# Minibinder mutations against a glutaredoxin domain-containing protein

The target is a glutaredoxin domain-containing protein from Pentapetalae.

Target sequence: MDRVAKLASQKAVVIFSKSSCCMCHAIKRLFYEQGVSPAIYELDEDARGKEMEWALTRLGCKPPVPAVFIGGKFVGSANTILTLQLNGSLKNLLKNAGAIWL

Starting binder: SNENEGEKNARTIIKVLKDQFEGADDMSEDALKEFKEFLETIIKIVEKKKNKNSRAWRALLSIAKAFLKHIEKKIAEKAKAKKS

All structures here are computer models, and the effects on binding are predicted from them rather than measured.

## Q20F/F35Y

Binder Q20 hydrogen-bonds to the backbone of target C22 and rests on A26, while binder F35 only grazes C22. With Q20F/F35Y, the design comes out behind the starting binder in the prediction. F20 lies against target C22, H25 and A26, and Y35 remains marginal. Aromatic packing may not repay the lost hydrogen bond. The start remains the reference, which changes only when a design comes out ahead of it.

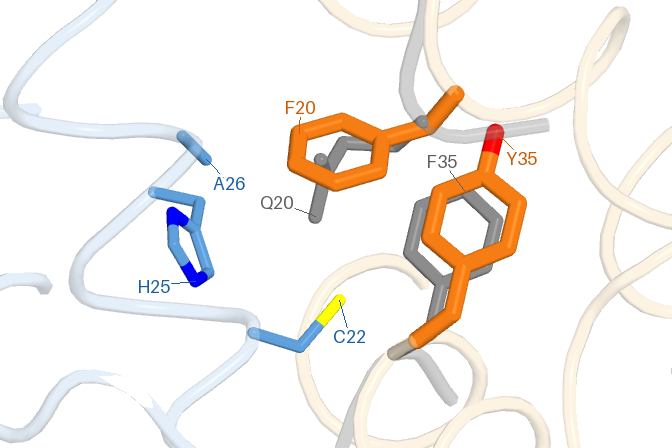
Q20F/F35Y beside target C22, H25 and A26, with old side chains gray, new ones orange and target residues blue. Dashes in these pictures mark polar contacts in a single prediction; the text goes by what most predictions agree on, which may be fewer bonds.

## E5Q/I42V

Binder E5 has no lasting target contact, and I42 touches target L82. The prediction puts E5Q/I42V about level with the reference, so neither mutation is kept. Q5 hydrogen-bonds to target K91, and the smaller V42 still reaches target L82. The effects may be small or may cancel.

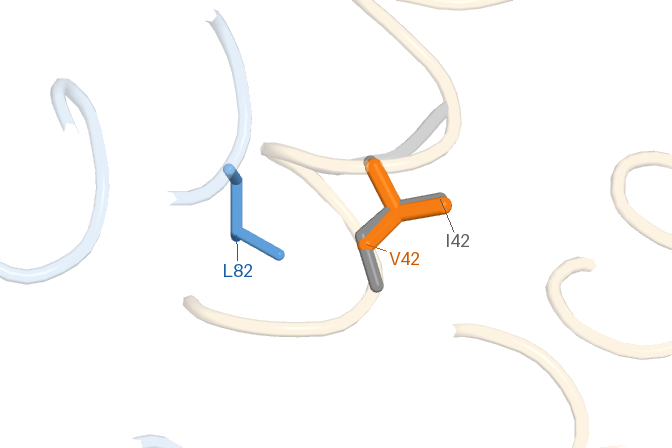
I42V beside target L82.

## I42V/L60Q

I42V again shortens a side chain touching target L82, while L60Q replaces a leucine that brushes target L86. This pair comes out behind in the prediction. V42 keeps its contact, but Q60 has no stable partner on the target. Since I42V appears tolerated alongside E5Q, the polar glutamine near a hydrophobic patch is the likelier cause.

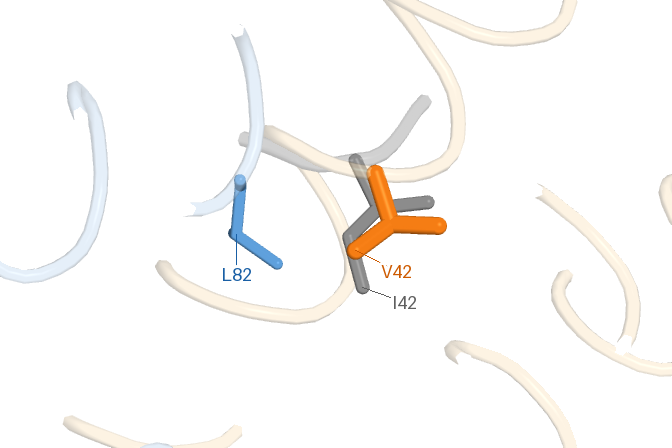
I42V with target L82.

## N9G/E34F

Binder N9 lies against target Q85 and hydrogen-bonds with it, and E34 bonds to the backbone of target C22. N9G/E34F falls behind in the prediction. G9 only skims target Q85 and L86. F34 touches target C22, but both its own position and binder Q20 lose their bonds there. The missing hydrogen bonds and glycine's low helix propensity could both contribute.

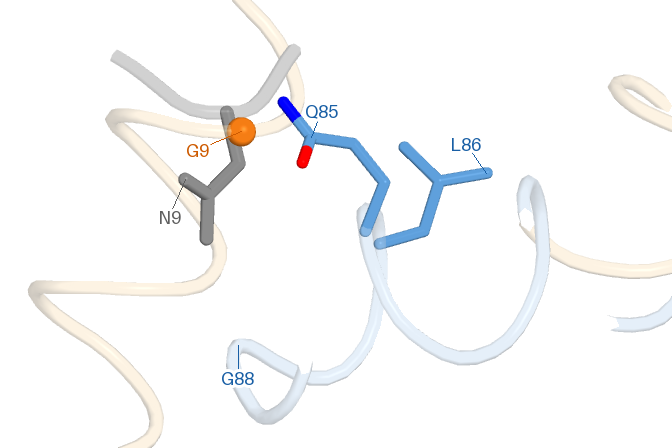
N9G near target Q85, L86 and G88.

## A10V/I13R

In the first helix, binder A10 grazes target L86, and I13 sits against target Q85 and L86. A10V/I13R comes out far behind in the prediction. The binder cannot be placed reliably, so its new contacts are unknown. A long, charged arginine probably suits this hydrophobic site poorly, though valine may also crowd it.

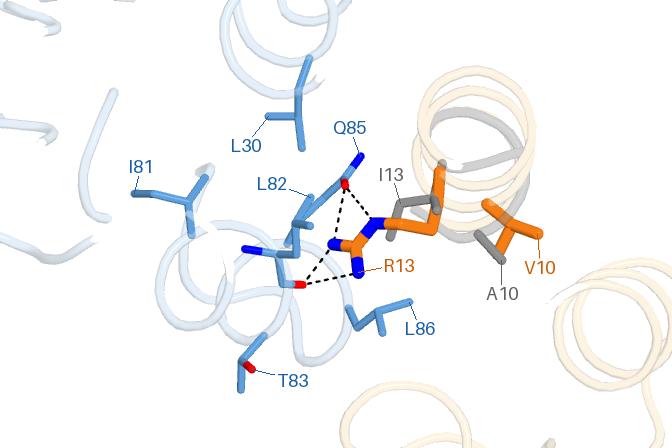
A10V/I13R with target L30, I81, L82, T83, Q85 and L86.

## E5M/Q20G/T41S

Binder E5 makes no steady contact, Q20 bonds to the backbone of target C22, and T41 touches target N79. In the prediction, E5M/Q20G/T41S ends up behind. All three new residues meet the target only faintly, and binder N9 and T12 lose contacts too. Trimming two interface side chains plausibly loosens the fit.

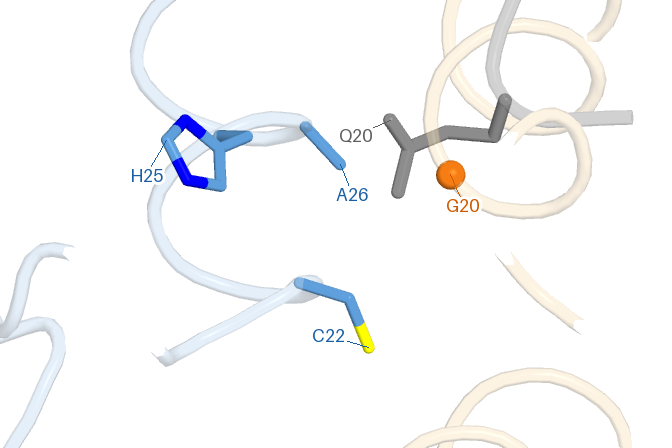
Q20G beside target C22, H25 and A26.

## A10S/K49E/L60M

Binder A10 and L60 both brush target L86, and K49, in a loop, just reaches target N87. The A10S/K49E/L60M design comes out behind in the prediction. M60 settles against target L86, while S10 and E49 make no lasting contact. These small contact changes do not clearly explain the result.

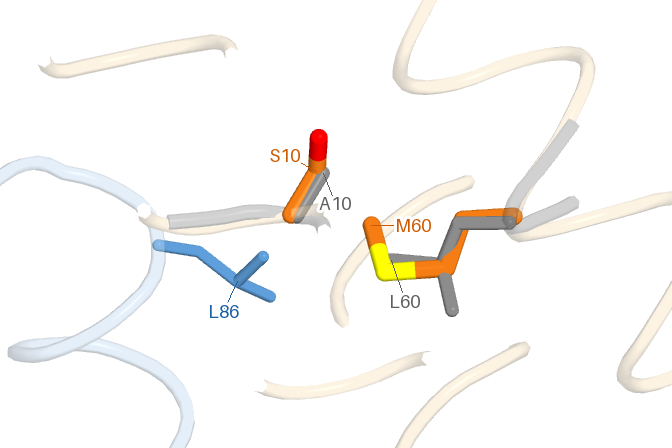
A10S/L60M around target L86.

## F38Y/T41L/L60I

Binder F38 spans target M23, A26 and L82; T41 touches target N79; and L60 grazes target L86. The prediction places F38Y/T41L/L60I behind the reference. Y38 keeps the same partners, L41 spreads over target M23, A78, N79 and L82, and I60 stays peripheral. However, binder I42 loses target L82, and binder D19 sits near the like charge of target E33. Crowding or a partly buried tyrosine hydroxyl may offset the added packing.

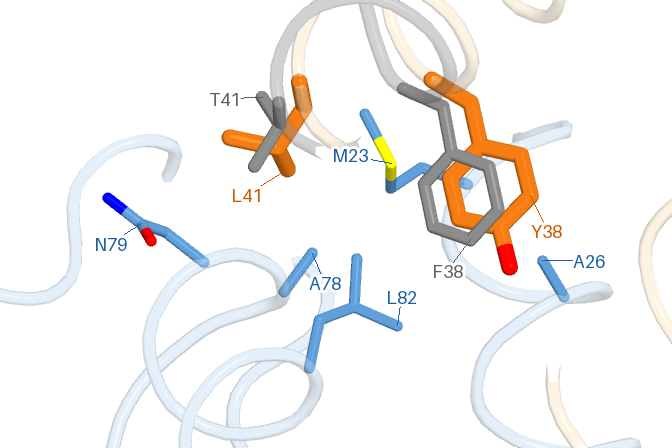
F38Y/T41L with target M23, A26, A78, N79 and L82.

## N9R/A31Q

Binder N9 hydrogen-bonds with target Q85, while A31 scarcely reaches target C22. N9R/A31Q comes out ahead in the prediction and becomes the reference. R9 preserves the Q85 bonds and extends to target G88. Q31 bonds to the backbone of target S20 and rests on C22. Binder M27 also meets C22, and binder I13 and T41 gain target L82. Longer polar side chains seem to engage both ends of the site, although neither mutation is tested alone.

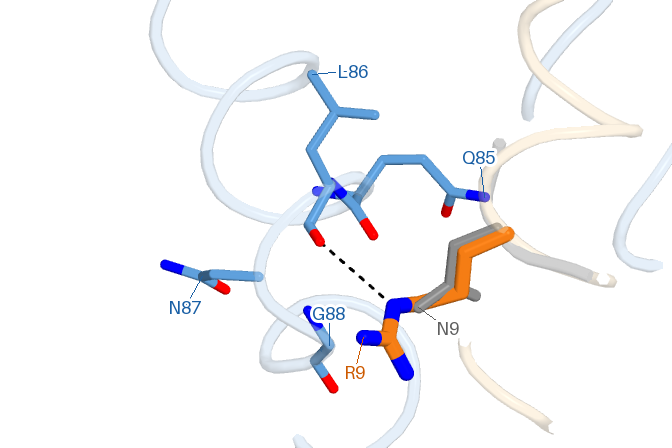
N9R beside target Q85, L86, N87 and G88.

## R9L/K83A

Binder R9 contacts target Q85 and G88, whereas K83 has no stable target partner. With R9L/K83A, the design drops behind in the prediction. L9 still touches Q85 but loses the hydrogen bonds and the reach to G88, and binder I13 loses packing. A83 stays out of contact, so position 9 is the likelier cause, despite new hydrogen bonds elsewhere.

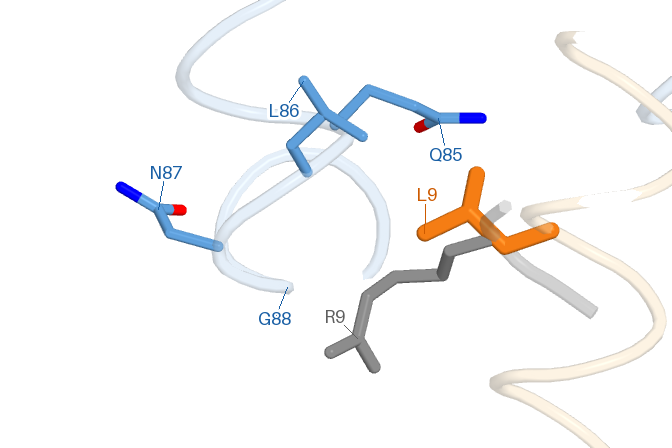
R9L beside target Q85, L86, N87 and G88.

## V16N/F35A

Binder V16 nestles among target A26, R29 and L30, and F35 now rests on target M23. The prediction leaves V16N/F35A far behind. No dependable binding arrangement emerges. Making one hydrophobic residue polar and removing the other's ring probably undermines the interface, the binder's fold or both.

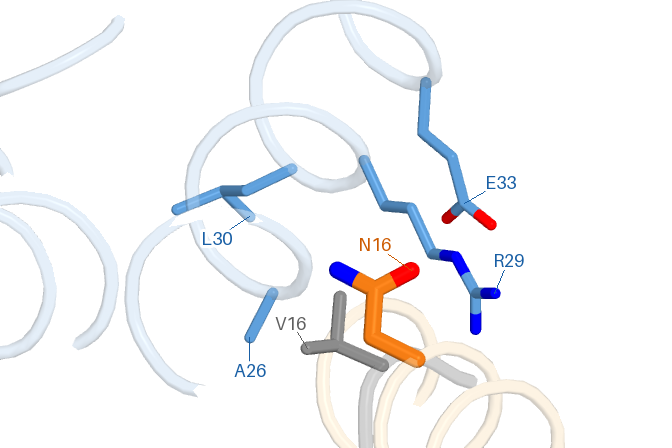
V16N with target A26, R29, L30 and E33.

## T12I/I45Q

Binder T12 touches target E33, and I45 lies against target T83 and L86. In the prediction, T12I/I45Q comes out ahead, and both mutations join the reference. I12 keeps the E33 contact. Q45 retains both partners and adds a hydrogen bond to T83, while binder K49 bonds to the backbone of target L86. The gain may come from more nonpolar surface at 12, a polar tip at 45 or both.

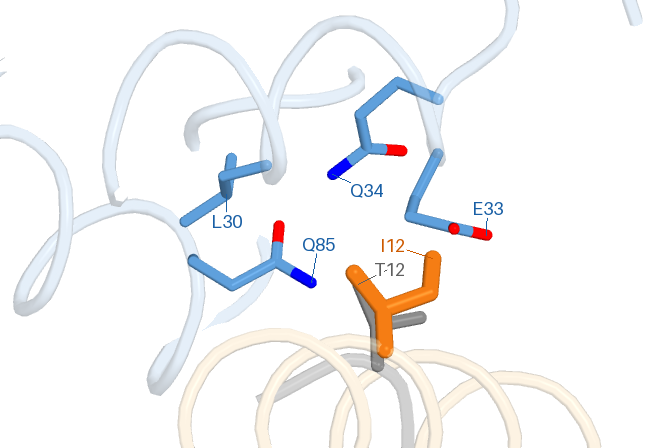
T12I near target L30, E33, Q34 and Q85.

## Q20L/Q45M

Both binder glutamines form hydrogen bonds, Q20 to the backbone of target C22 and Q45 to target T83. Q20L/Q45M lands behind in the prediction. L20 touches target C22, M23 and A26, and M45 touches target T83 and L86, but both bonds are gone. As with Q20F, nonpolar contact seems a poor substitute for glutamine's amide.

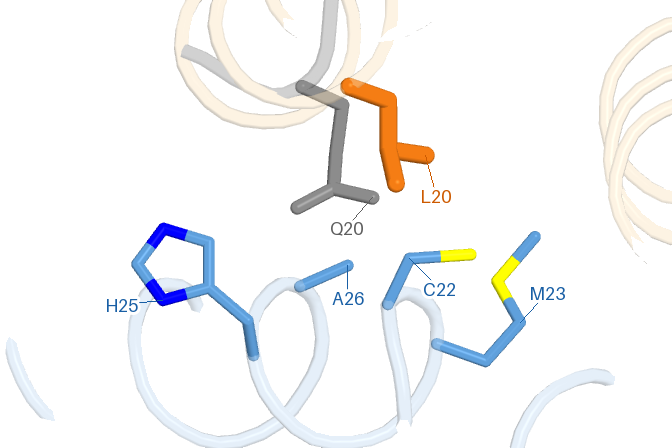
Q20L beside target C22, M23, H25 and A26.

## V16I/W57F

Binder V16 contacts target A26, R29 and L30, and W57 leans on target L86. The prediction has V16I/W57F coming out behind. I16 keeps valine's partners, F57 hardly reaches L86, and binder Q45 loses its bond to target T83. The smaller ring may leave L86 less covered, though extra bulk at 16 could matter too.

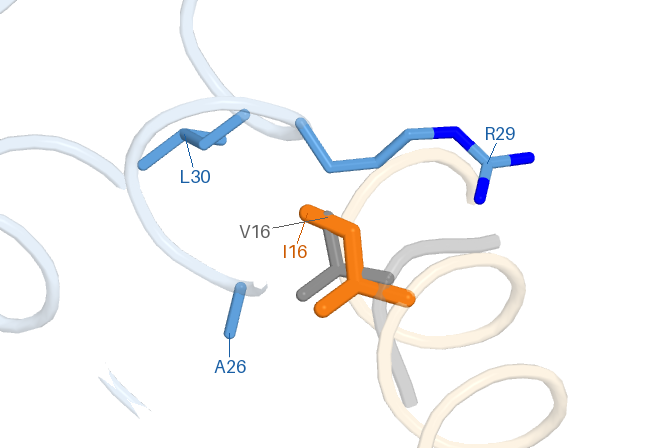
V16I among target A26, R29 and L30.

## Q31K/V46A

Binder Q31 bonds to the backbone of target S20 and touches C22, while V46 brushes target L86. Q31K/V46A comes out behind in the prediction. K31 keeps C22 but not the S20 bond, and A46 has no steady contact. Binder I13 and Q45 each lose an interaction as well, so the cost may be spread across the interface.

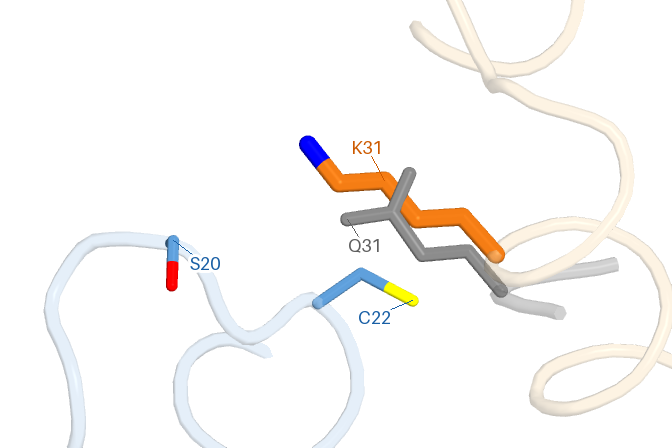
Q31K beside target S20 and C22.

## E34Q/I42A/S62D

Binder E34 now only grazes target C22 and M23, I42 touches target L82, and S62 has no lasting contact. E34Q/I42A/S62D moves ahead in the prediction and becomes the reference. Binder Q34 skims target M23 and P63, A42 skims target L82 and L86, and D62 stays out of contact. Elsewhere, binder I13 gains target L30 and F38 gains target A78, while Q45 loses its hydrogen bond. A smaller residue at 42 may let its neighbors settle closer, but the contacts do not single out any one mutation.

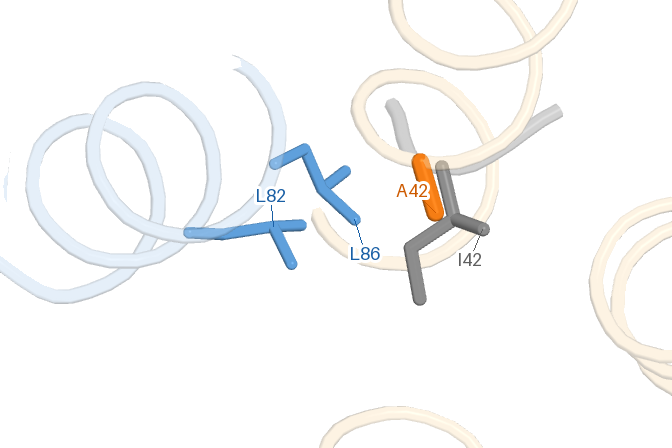
I42A near target L82 and L86.

## D19S/W57M

Binder D19 forms a salt bridge with target R29, and W57 rests on target L86. In the prediction, D19S/W57M comes out behind. S19 and M57 only brush those partners. Losing a charge pair and a broad ring probably outweighs a new contact between binder F38 and target I27.

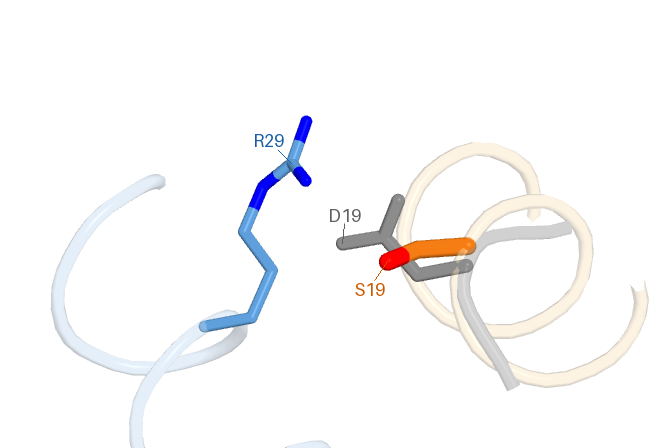
D19S beside target R29.

## The resulting binder and what the target favors

The best design carries N9R/T12I/A31Q/E34Q/I42A/I45Q/S62D. It comes out far ahead of the start in the prediction, with a confidently modelled interface.

Final binder: SNENEGEKRARIIIKVLKDQFEGADDMSEDQLKQFKEFLETAIKQVEKKKNKNSRAWRALLDIAKAFLKHIEKKIAEKAKAKKS

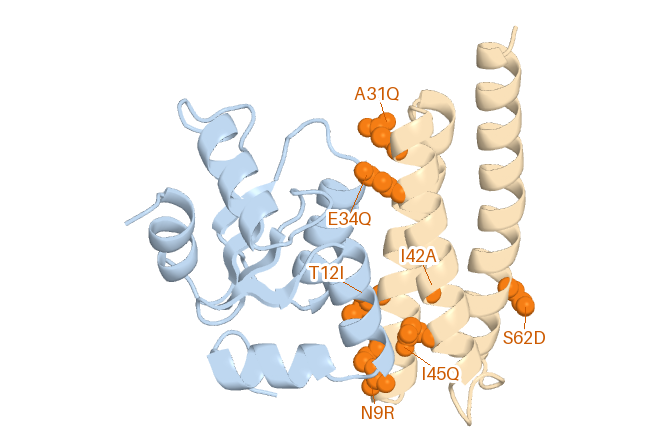
The final complex, with the target pale blue, the binder pale orange and side chains that differ from the start as orange spheres.

The predictions favor a hydrophobic center. Binder I12, I13 and V16 gather around target L30, F35 and F38 cover target M23, and I13, F38 and T41 meet target L82. Target L86 is covered by binder I13, Q45 and the large ring of W57. Position 42 can be small, and glutamine suits 45 even without its hydrogen bond.

Around this center, they favor polar side chains that reach the target's backbone: binder R9 to target Q85, Q20 to target C22 and Q31 to target S20. Binder E5, K15 and D19 add salt bridges to target K91, E33 and R29, respectively.

Because the mutations come in groups, rules for single positions remain inferences. The predictions most strongly disfavor the designs that put charge at 13 or polarity at 16. They also argue against shrinking W57 and against trading the hydrogen bonds at 9, 20 and 31 for packing alone.